Target: thioredoxin-like fold domain-containing protein from Thermodesulfobacteriaceae.

Target sequence: MQRFVKVFGTGCLKCETLYENVKKAAQELGIEVFIEKVQDIKQMALFGVLKTPGLWIDGQLVSQGELLSVEDVKKLLSK

Starting nanobody, numbered sequentially along the chain: QVQLQESGGGLVQAGGSLRLSCAASGSISDNDIMTWYRQAPGKQREWVATMRGSTEKVYASSVEGRFTLSRDNAKNTVYLQMNSLKPEDTAVYYCNLATKRAAYWGQGTQVTVSS

Predicted structure:
Amino acid sequence: MQRFVKVFGTGCLKCETLYENVKKAAQELGIEVFIEKVQDIKQMALFGVLKTPGLWIDGQLVSQGELLSVEDVKKLLSK
Amino acid sequence: QVQLQESGGGLVQAGGSLRLSCAASGSISDNDIMTWYRQAPGKQREWVATMRGSTEKVYASSVEGRFTLSRDNAKNTVYLQMNSLKPEDTAVYYCNLATKRAAYWGQGTQVTVSS
């Protein structure tokens, strides 16, 4: 029912933009998401994030080092 | 598929201790990530602590020095030792298991810290 999304980043512009793109994608799909911003470098390392921004959905790191568009995120959330 | 069961919550006085358990119905791999979250009434869910394996542990600044993660691989269980509890720690505590394939949630255990 609710998707769990982590957006990894230390407050960079790309990281904030990805966060907003996830919110918008969820709104356009009409789904509920819990979105956690993760800025802790040690937590990033544990999740295997080597380049920010990172996107994690429901147990999988699905992207890192890229700014995904709203449409890209919609495709990932629709899986 | 994995089921998670939290336990160990309850009512405790400020300054007291509790140990929460998160028991998994199957084996927990050294690469699986166990995270504790908490949610107080009227607030958003808050990250508390994360571990991978037996030694890789990270804590939120609000609990560091007071809360300790450990695990018992034979019992497929992760523990959150909570010491020096404060009324601000009052919340429902949830464990989350993130595997390569999926994430799983427990139903939560209530912790209430009285002043």

All structures and binding effects described here are computed, not measured.

## Round 1

The swaps are p.Ile33Lys + p.Asn96Ser. In the binder, CDR1 Ile33 rests against target Phe47, while CDR3 Asn96 grazes target Phe4.

For this variant, the predicted binding affinity declines sharply. No reliable pose emerges. Putting a charge beside the Phe47 ring is a plausible cause, though the two swaps cannot be separated.

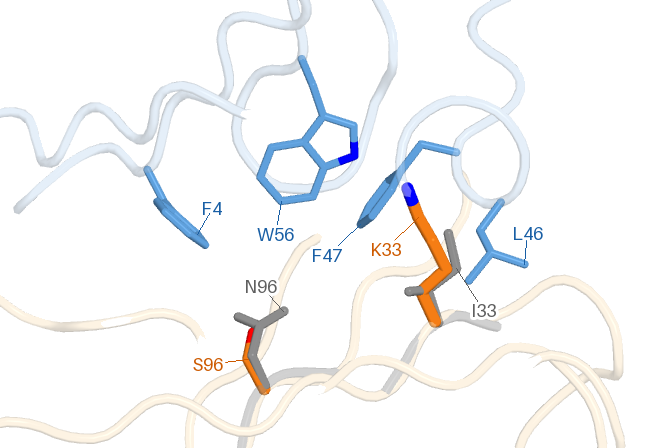
The p.Ile33Lys + p.Asn96Ser variant overlaid on the earlier pose near target Phe4, Leu46, Phe47 and Trp56, with old side chains gray, new ones orange and target residues blue. Each close-up shows one of several predicted models, with close polar atoms joined by dashes; only those that persist from model to model count as bonds in the text.

## Round 2

Next comes p.Ile33Thr + p.Glu56Lys + p.Ala103Gly. Ile33 meets target Phe47, CDR2 Glu56 lies against target Leu46, and CDR3 Ala103 touches target Asp58, sharing a backbone-to-backbone hydrogen bond with it.

On the matter of these swaps, predicted binding suffers. The placement becomes uncertain. Threonine and glycine both remove nonpolar surface, and glycine may loosen the loop, but any of the three could be responsible.

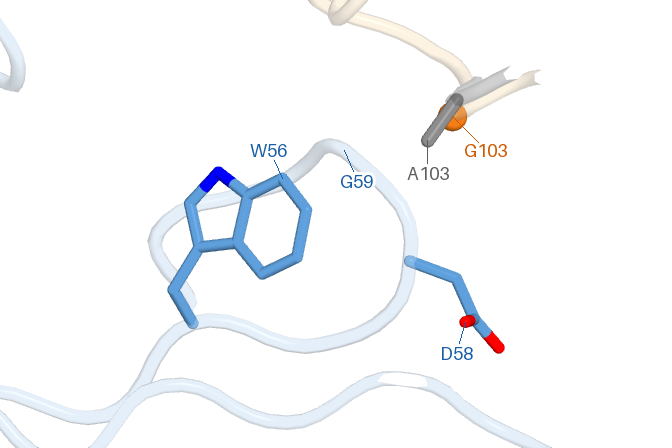
Swap p.Ala103Gly near target Trp56, Asp58 and Gly59.

## Round 3

This round tests p.Arg52Ser + p.Asn96Tyr + p.Ala98Val. CDR2 Arg52 leans on target Leu46 and hydrogen-bonds to its backbone. In CDR3, Asn96 skims target Phe4 and Ala98 sits against target Trp56.

For modelled binding to the target, the combination is strongly detrimental. The binder finds no convincing position. Serine is probably too short to replace arginine's hydrogen bond, and the larger CDR3 residues may add crowding.

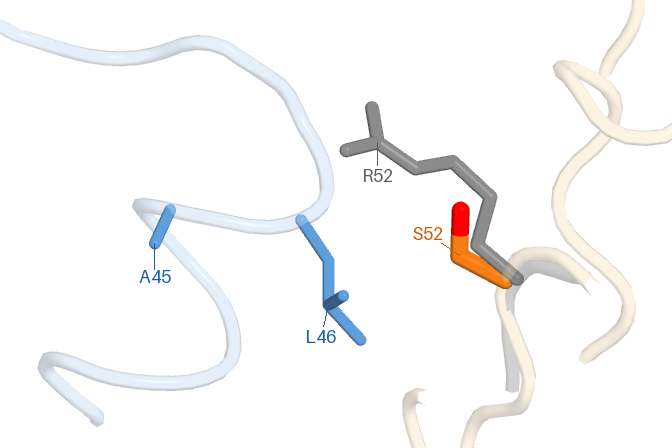
Swap p.Arg52Ser overlaid on the earlier pose, beside target Ala45 and Leu46.

## Round 4

The pair p.Ile33Arg + p.Arg52Lys changes the binder residues touching Phe47 and Leu46, neighbors on a target helix.

Seemingly, this variant's predicted affinity is lower than that of the running best. Its pose is unresolved. Lysine keeps the charge at 52 but lacks arginine's broad hydrogen-bonding group, while position 33 loses its compact hydrophobic side chain. Either could matter.

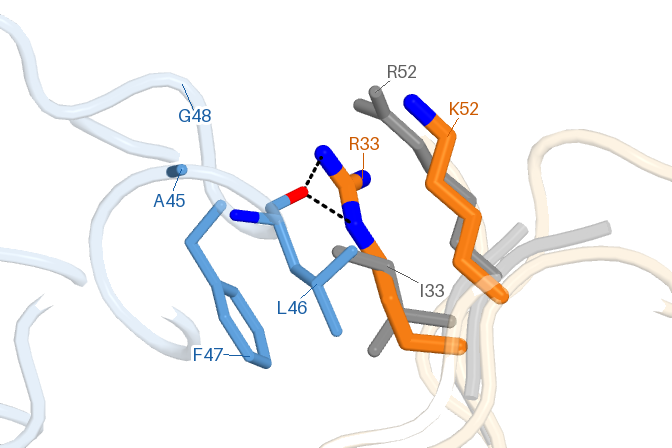
Swaps p.Ile33Arg + p.Arg52Lys beside target Ala45, Leu46, Phe47 and Gly48.

## Round 5

The single swap p.Tyr59Phe removes a hydroxyl from a CDR2 residue with no persistent target contact.

For the p.Tyr59Phe variant, the computed affinity holds steady. Phenylalanine makes no lasting contact either, suggesting that the hydroxyl contributes little. The starting design remains the running best.

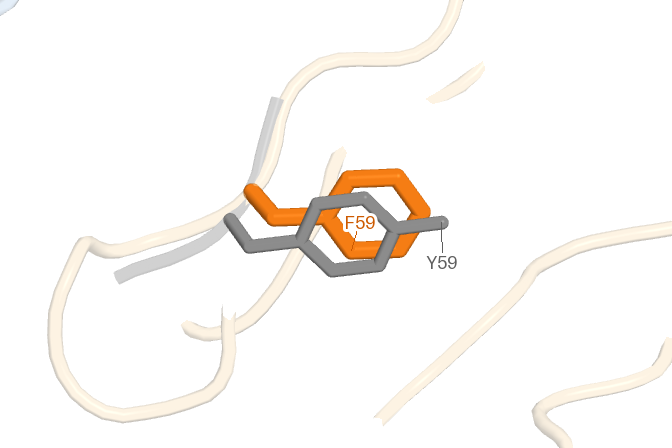
Swap p.Tyr59Phe, with no target residue close enough to draw.

## Round 6

Swap p.Glu56Arg reverses the charge of a CDR2 residue lying against target Leu46.

On the matter of p.Glu56Arg, predicted binding improves, and the variant becomes the running best. Arginine still touches Leu46. Elsewhere, binder Trp47 gains contact with target Asp40, and binder Ala102 forms a backbone-to-backbone hydrogen bond with target Asp58.

Arginine's long aliphatic stem may suit the leucine, with the binder settling slightly differently as a result. No salt bridge appears at 56, and round 2, where lysine came with other swaps, offers no support for charge alone as the explanation.

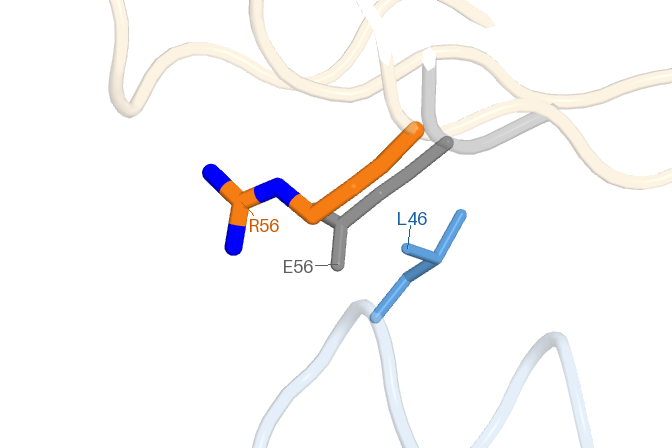
Swap p.Glu56Arg next to target Leu46.

## Round 7

With Arg56 carried forward, the swaps are p.Val58Met + p.Thr99Leu. CDR2 Val58 nestles against target Lys42, Gln43 and Leu46, and CDR3 Thr99 brushes target Gly59.

For predicted binding to the target, the pair is severely detrimental. No dependable pose remains. Valine seems to fit closely against the helix, where a longer methionine could intrude, although Leu99 may share the blame.

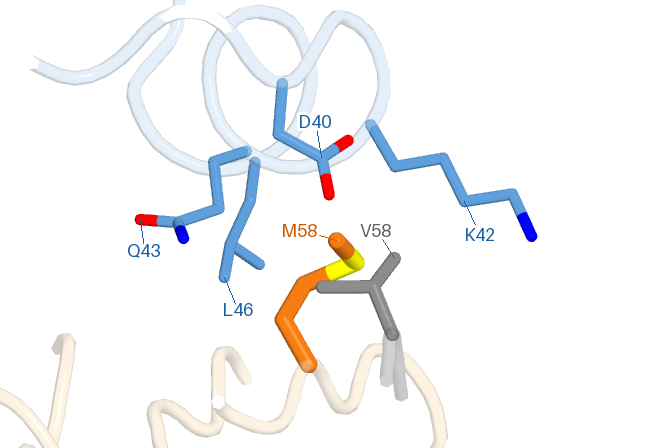
Swap p.Val58Met among target Asp40, Lys42, Gln43 and Leu46.

## Round 8

Here p.Arg52Leu stands alone, replacing the arginine that contacts both the side chain and the backbone of target Leu46.

The p.Arg52Leu variant's predicted affinity appears lower than that of the running best. Leucine still touches Leu46, but the hydrogen bond is gone and the pose shifts. Binder Tyr37 gives up its hydrogen bond and packing with target Glu36, and binder Trp47 leaves target Asp40.

New contacts, from binder Tyr37, Gln44 and Ala103 to target Lys6, Phe34 and Gly59 respectively, do not compensate. Arginine's hydrogen bond probably helps align the binder in a way that nonpolar contact cannot.

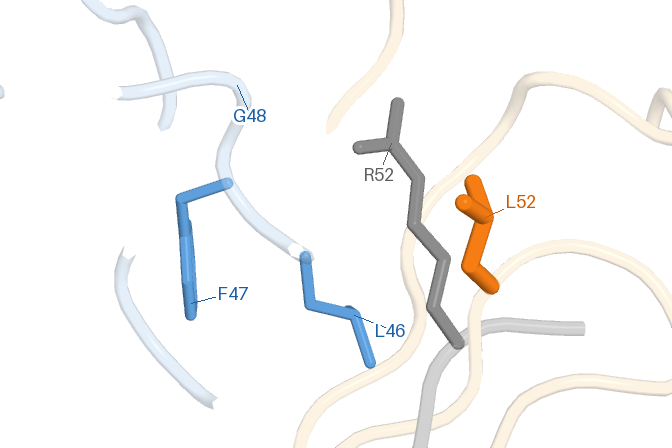
Swap p.Arg52Leu near target Leu46, Phe47 and Gly48.

## Round 9

The swaps are p.Ile33Met + p.Ala102Val. Ile33 adjoins target Phe47, and CDR3 Ala102 bonds through its backbone to target Asp58.

For this variant, the expected affinity falls steeply. The complex cannot be placed with confidence. Both replacements are nonpolar, so shape is the likelier problem: methionine lacks isoleucine's branching, while valine adds a branch beside a bonded backbone. Their effects are not separable.

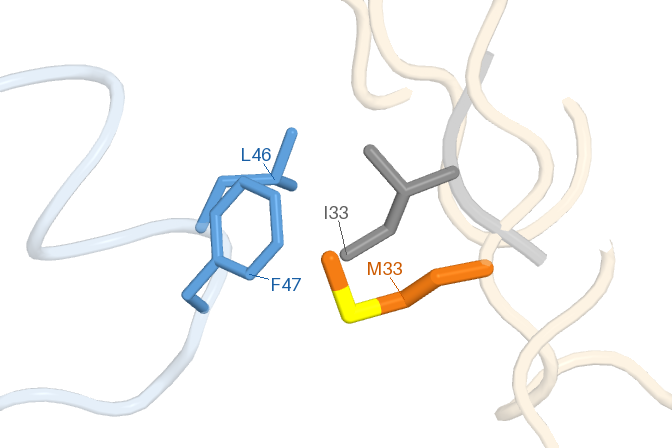
Swap p.Ile33Met beside target Leu46 and Phe47.

## Round 10

This round combines p.Lys57Ile + p.Lys100Arg. CDR2 Lys57 has no stable target contact, whereas the backbone of CDR3 Lys100 hydrogen-bonds to target Gln60.

As for these swaps, modelled binding suffers. Ile57 only grazes target Leu46, and Arg100 keeps just a faint touch on Gln60. Binder Trp47 and Ala98 also lose contact with target Asp40 and Trp56, respectively. A displaced CDR3 could account for part of the decline.

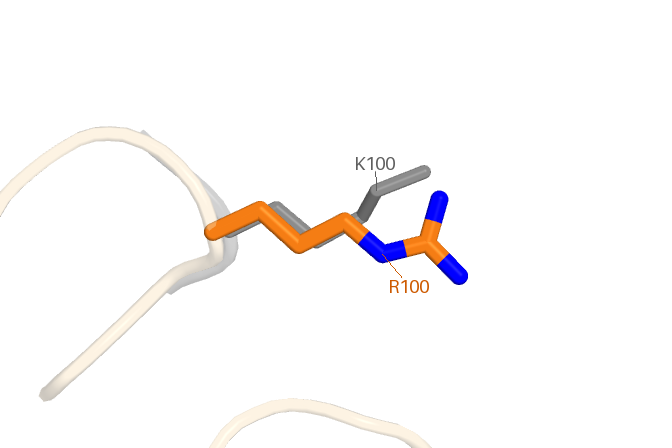
Swap p.Lys100Arg, with the old binder overlaid on the new pose and no target residue close enough to draw.

## Round 11

Now p.Lys100Arg is tested alone, at the residue whose backbone bonds to target Gln60.

For predicted binding to the target, p.Lys100Arg is detrimental. The Gln60 bond again disappears, and the pose moves. Binder Tyr37 loses its hydrogen bonds to target Lys6 and Glu36, along with its packing against Glu36, and instead leans on target Lys6 and Trp56. Binder Gln44 reaches target Phe34.

This swap is thus enough to disturb the interface despite conserving charge. Arginine's bulky tip may favor a different loop position.

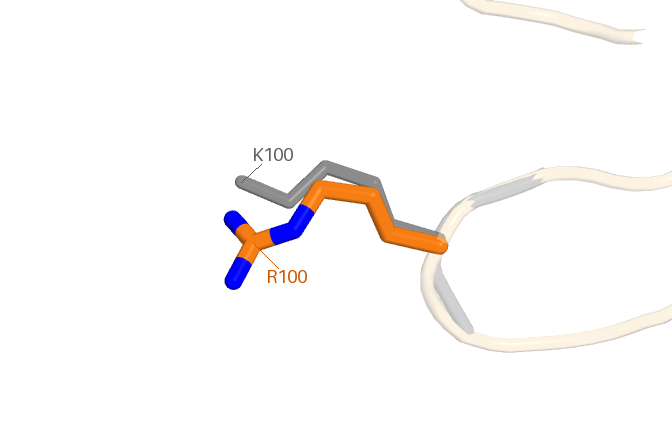
Swap p.Lys100Arg alone, with the old binder overlaid on the new pose and no target residue within drawing range.

## Round 12

The pair p.Lys100His + p.Ala103Val alters CDR3, where Lys100 bonds to target Gln60 and Ala103 rests on target Asp58.

Seemingly, this variant's predicted affinity is higher than that of the running best, which it replaces. His100 preserves the backbone bond to Gln60. Val103 keeps Asp58 and also reaches target Phe4 and Trp56. Binder Ile33 gains target Leu46, and binder Glu64 forms a salt bridge with target Lys42. Binder Asn96 loses its packing with Phe4, and Ala102 its bond to Asp58.

Valine's extra methyl groups plausibly fill space beside the aromatic rings, though neither swap is tested alone.

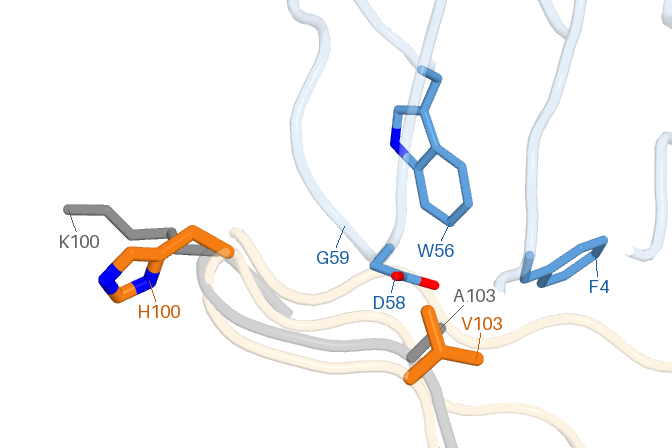
Swaps p.Lys100His + p.Ala103Val near target Phe4, Trp56, Asp58 and Gly59.

## Round 13

On the design carrying Arg56, His100 and Val103, the swaps are p.Met51Gln + p.Arg52Leu + p.Ala98Val. CDR2 Met51 skims target Leu46, Arg52 bonds to that leucine's backbone, and Ala98 meets target Trp56.

For this variant, the computed affinity drops heavily. No credible pose is found. Leu52 was already unfavorable alone. Gln51 may disturb CDR2 further, or Val98, also present in round 3, may crowd Trp56.

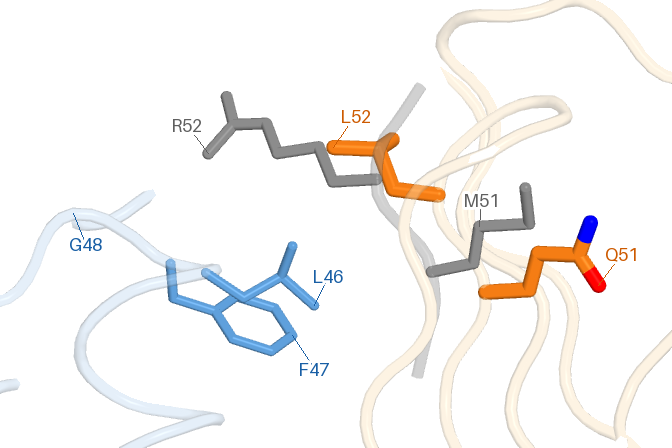
Swaps p.Met51Gln + p.Arg52Leu near target Leu46, Phe47 and Gly48.

## Round 14

Swap p.Ala102Leu enlarges a CDR3 residue that now only brushes target Asp58.

On the matter of p.Ala102Leu, predicted binding suffers. Leucine makes the same marginal contact, so the contacts do not explain the decline. A greasy side chain may simply be poorly suited to a spot beside an acidic loop residue.

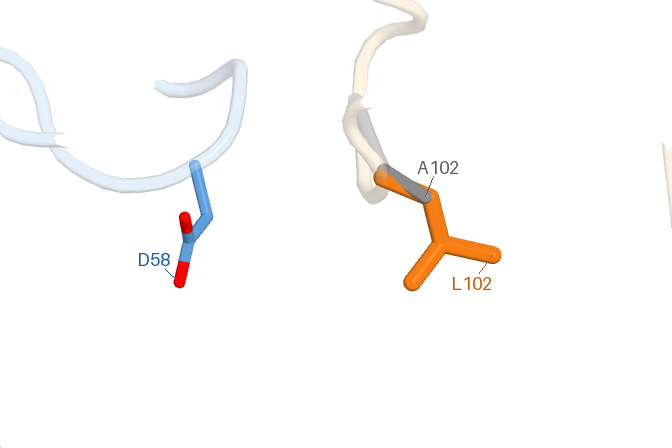
Swap p.Ala102Leu beside target Asp58.

## Round 15

Swap p.His100Ile puts a branched hydrocarbon at the CDR3 position whose backbone bonds to target Gln60.

For modelled binding to the target, p.His100Ile is neutral, and histidine stays. Isoleucine retains the bond, as lysine and histidine do and arginine does not. Keeping that backbone in place seems to matter more than side-chain polarity. This also hints that Val103 drives the gain in round 12.

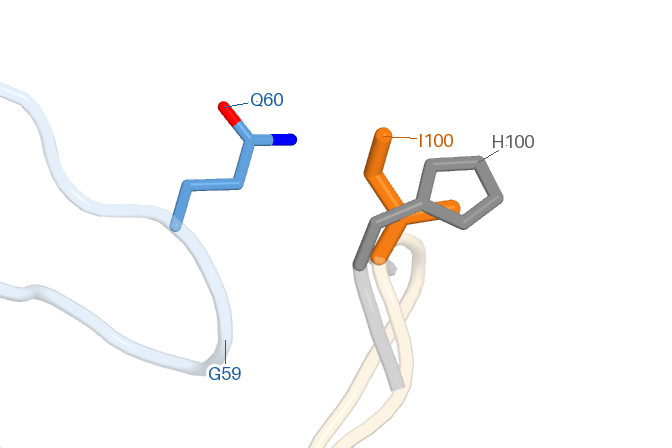
Swap p.His100Ile near target Gly59 and Gln60.

## Round 16

The swaps are p.Asn31Val + p.Met34Val + p.Ala102Arg. CDR1 Asn31 and Met34 make no sustained target contact, and Ala102 lightly touches target Asp58.

This variant's predicted affinity appears higher than that of the running best, and all three swaps carry forward. Neither valine engages the target, and Arg102 only grazes Asp58. Binder Arg56 regains contact with target Leu46 while binder Ile33 and Val58 lose it, and the backbone of binder Tyr59 gains a hydrogen bond to target Lys42.

Arginine may suit the acidic surroundings better than leucine, although no salt bridge forms. Alternatively, the valines may reshape CDR1. No single swap can be credited.

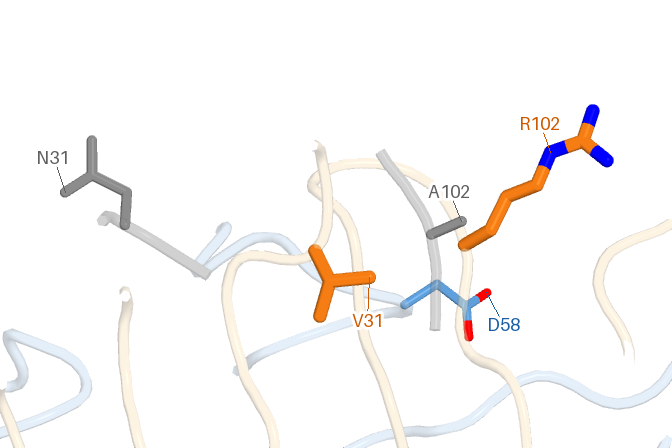
Swaps p.Asn31Val + p.Ala102Arg, with target Asp58.

## Round 17

This round tests p.Ile33Phe + p.Arg52Tyr + p.Val103Gln. Ile33 contacts target Phe47, Arg52 holds target Leu46, and Val103 lies against target Phe4, Trp56 and Asp58.

For this variant, the expected affinity declines sharply. The binder has no well-defined pose. Rigid rings may fit poorly against the helix, and glutamine brings a polar group to an aromatic patch, so several causes are possible.

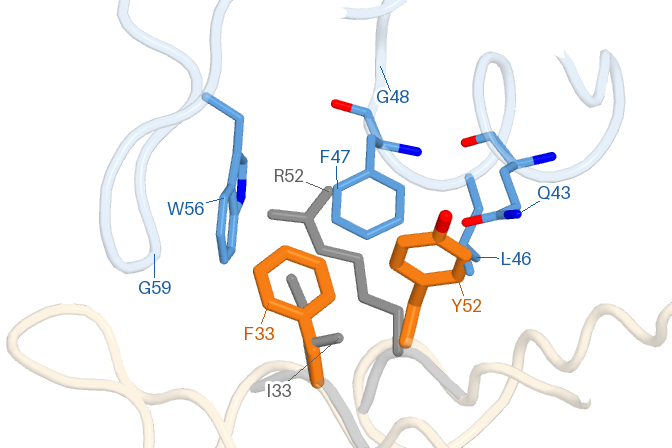
Swaps p.Ile33Phe + p.Arg52Tyr overlaid on the earlier pose, among target Gln43, Leu46, Phe47, Gly48, Trp56 and Gly59.

## Round 18

The pair is p.Tyr59Glu + p.Arg101Ser. The backbone of Tyr59 bonds to target Lys42, while CDR3 Arg101 skims target Asp58 and Gln60.

As for these swaps, predicted binding is essentially unaffected, and the running best is unchanged. Glu59 keeps the backbone bond, and Ser101 still brushes Asp58. Neither side chain seems important, in keeping with round 5 for position 59.

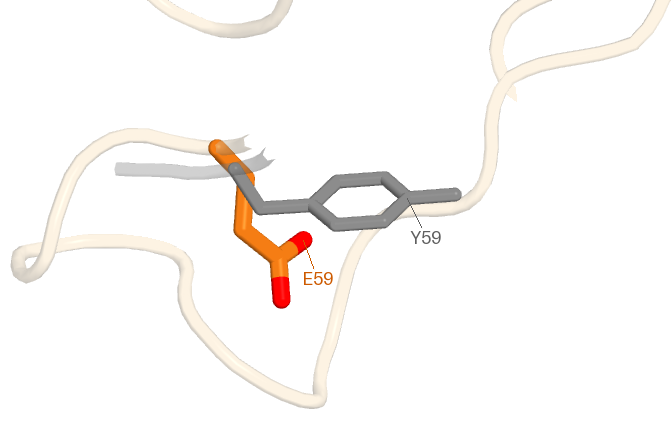
Swap p.Tyr59Glu, with no target residue near enough to show.

## Round 19

Swap p.Val58Pro changes the CDR2 residue seated against target Lys42 and Gln43.

For computed binding to the target, p.Val58Pro is strongly detrimental. No trustworthy pose survives. Proline constrains the backbone and removes its amide hydrogen, which could distort this stretch and the neighboring bond from binder Tyr59 to Lys42. Together with round 7, this suggests a site sensitive to shape.

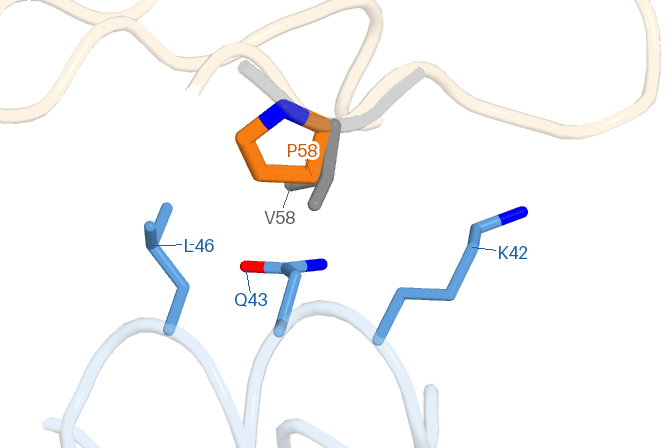
Swap p.Val58Pro overlaid on the earlier pose, beside target Lys42, Gln43 and Leu46.

## The best design

The best design overall comes from round 16 and carries p.Asn31Val + p.Met34Val + p.Glu56Arg + p.Lys100His + p.Ala102Arg + p.Ala103Val. Its predicted binding is far better than that of the starting nanobody, and its modelled interface is moderately confident.

Final sequence: QVQLQESGGGLVQAGGSLRLSCAASGSISDVDIVTWYRQAPGKQREWVATMRGSTRKVYASSVEGRFTLSRDNAKNTVYLQMNSLKPEDTAVYYCNLATHRRVYWGQGTQVTVSS

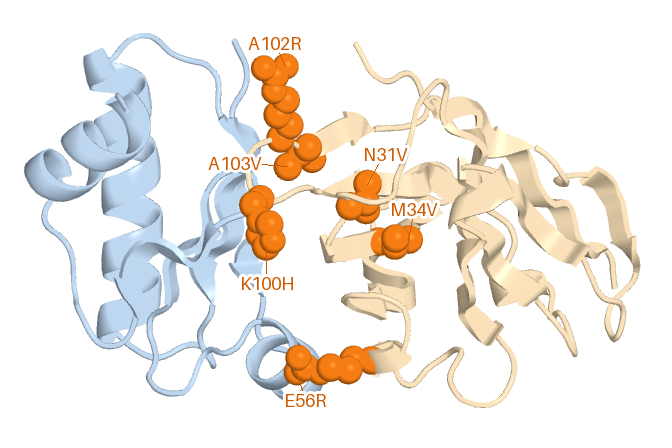
The whole final complex, with the target pale blue, the binder pale orange and side chains that differ from the start as orange spheres.

## What this target wants

Along the target helix bearing Leu46 and Phe47, the predictions favor binder Arg52 for its hydrogen bond to the Leu46 backbone, Arg56 against the same leucine, and compact Val58 against Lys42 and Gln43. They also favor keeping Ile33 on Phe47, although its replacements always come with other swaps. Binder Trp47, Thr50 and Glu64 add packing and a salt bridge here, but are never varied.

On the target's strands, the predictions favor small nonpolar side chains: binder Ala98 against Trp56, and Val103 against Phe4 and Trp56. Binder position 100 can be histidine or isoleucine, with its backbone bonded to target Gln60. Framework Tyr37, hydrogen-bonded to target Lys6 and Glu36, and framework Trp105, against target Phe4, complete this side.

Binder position 59, and apparently 101, tolerate change. The clearest things to avoid are leucine at 52 or 102, arginine at 100 and proline at 58, each of which weakens predicted binding on its own.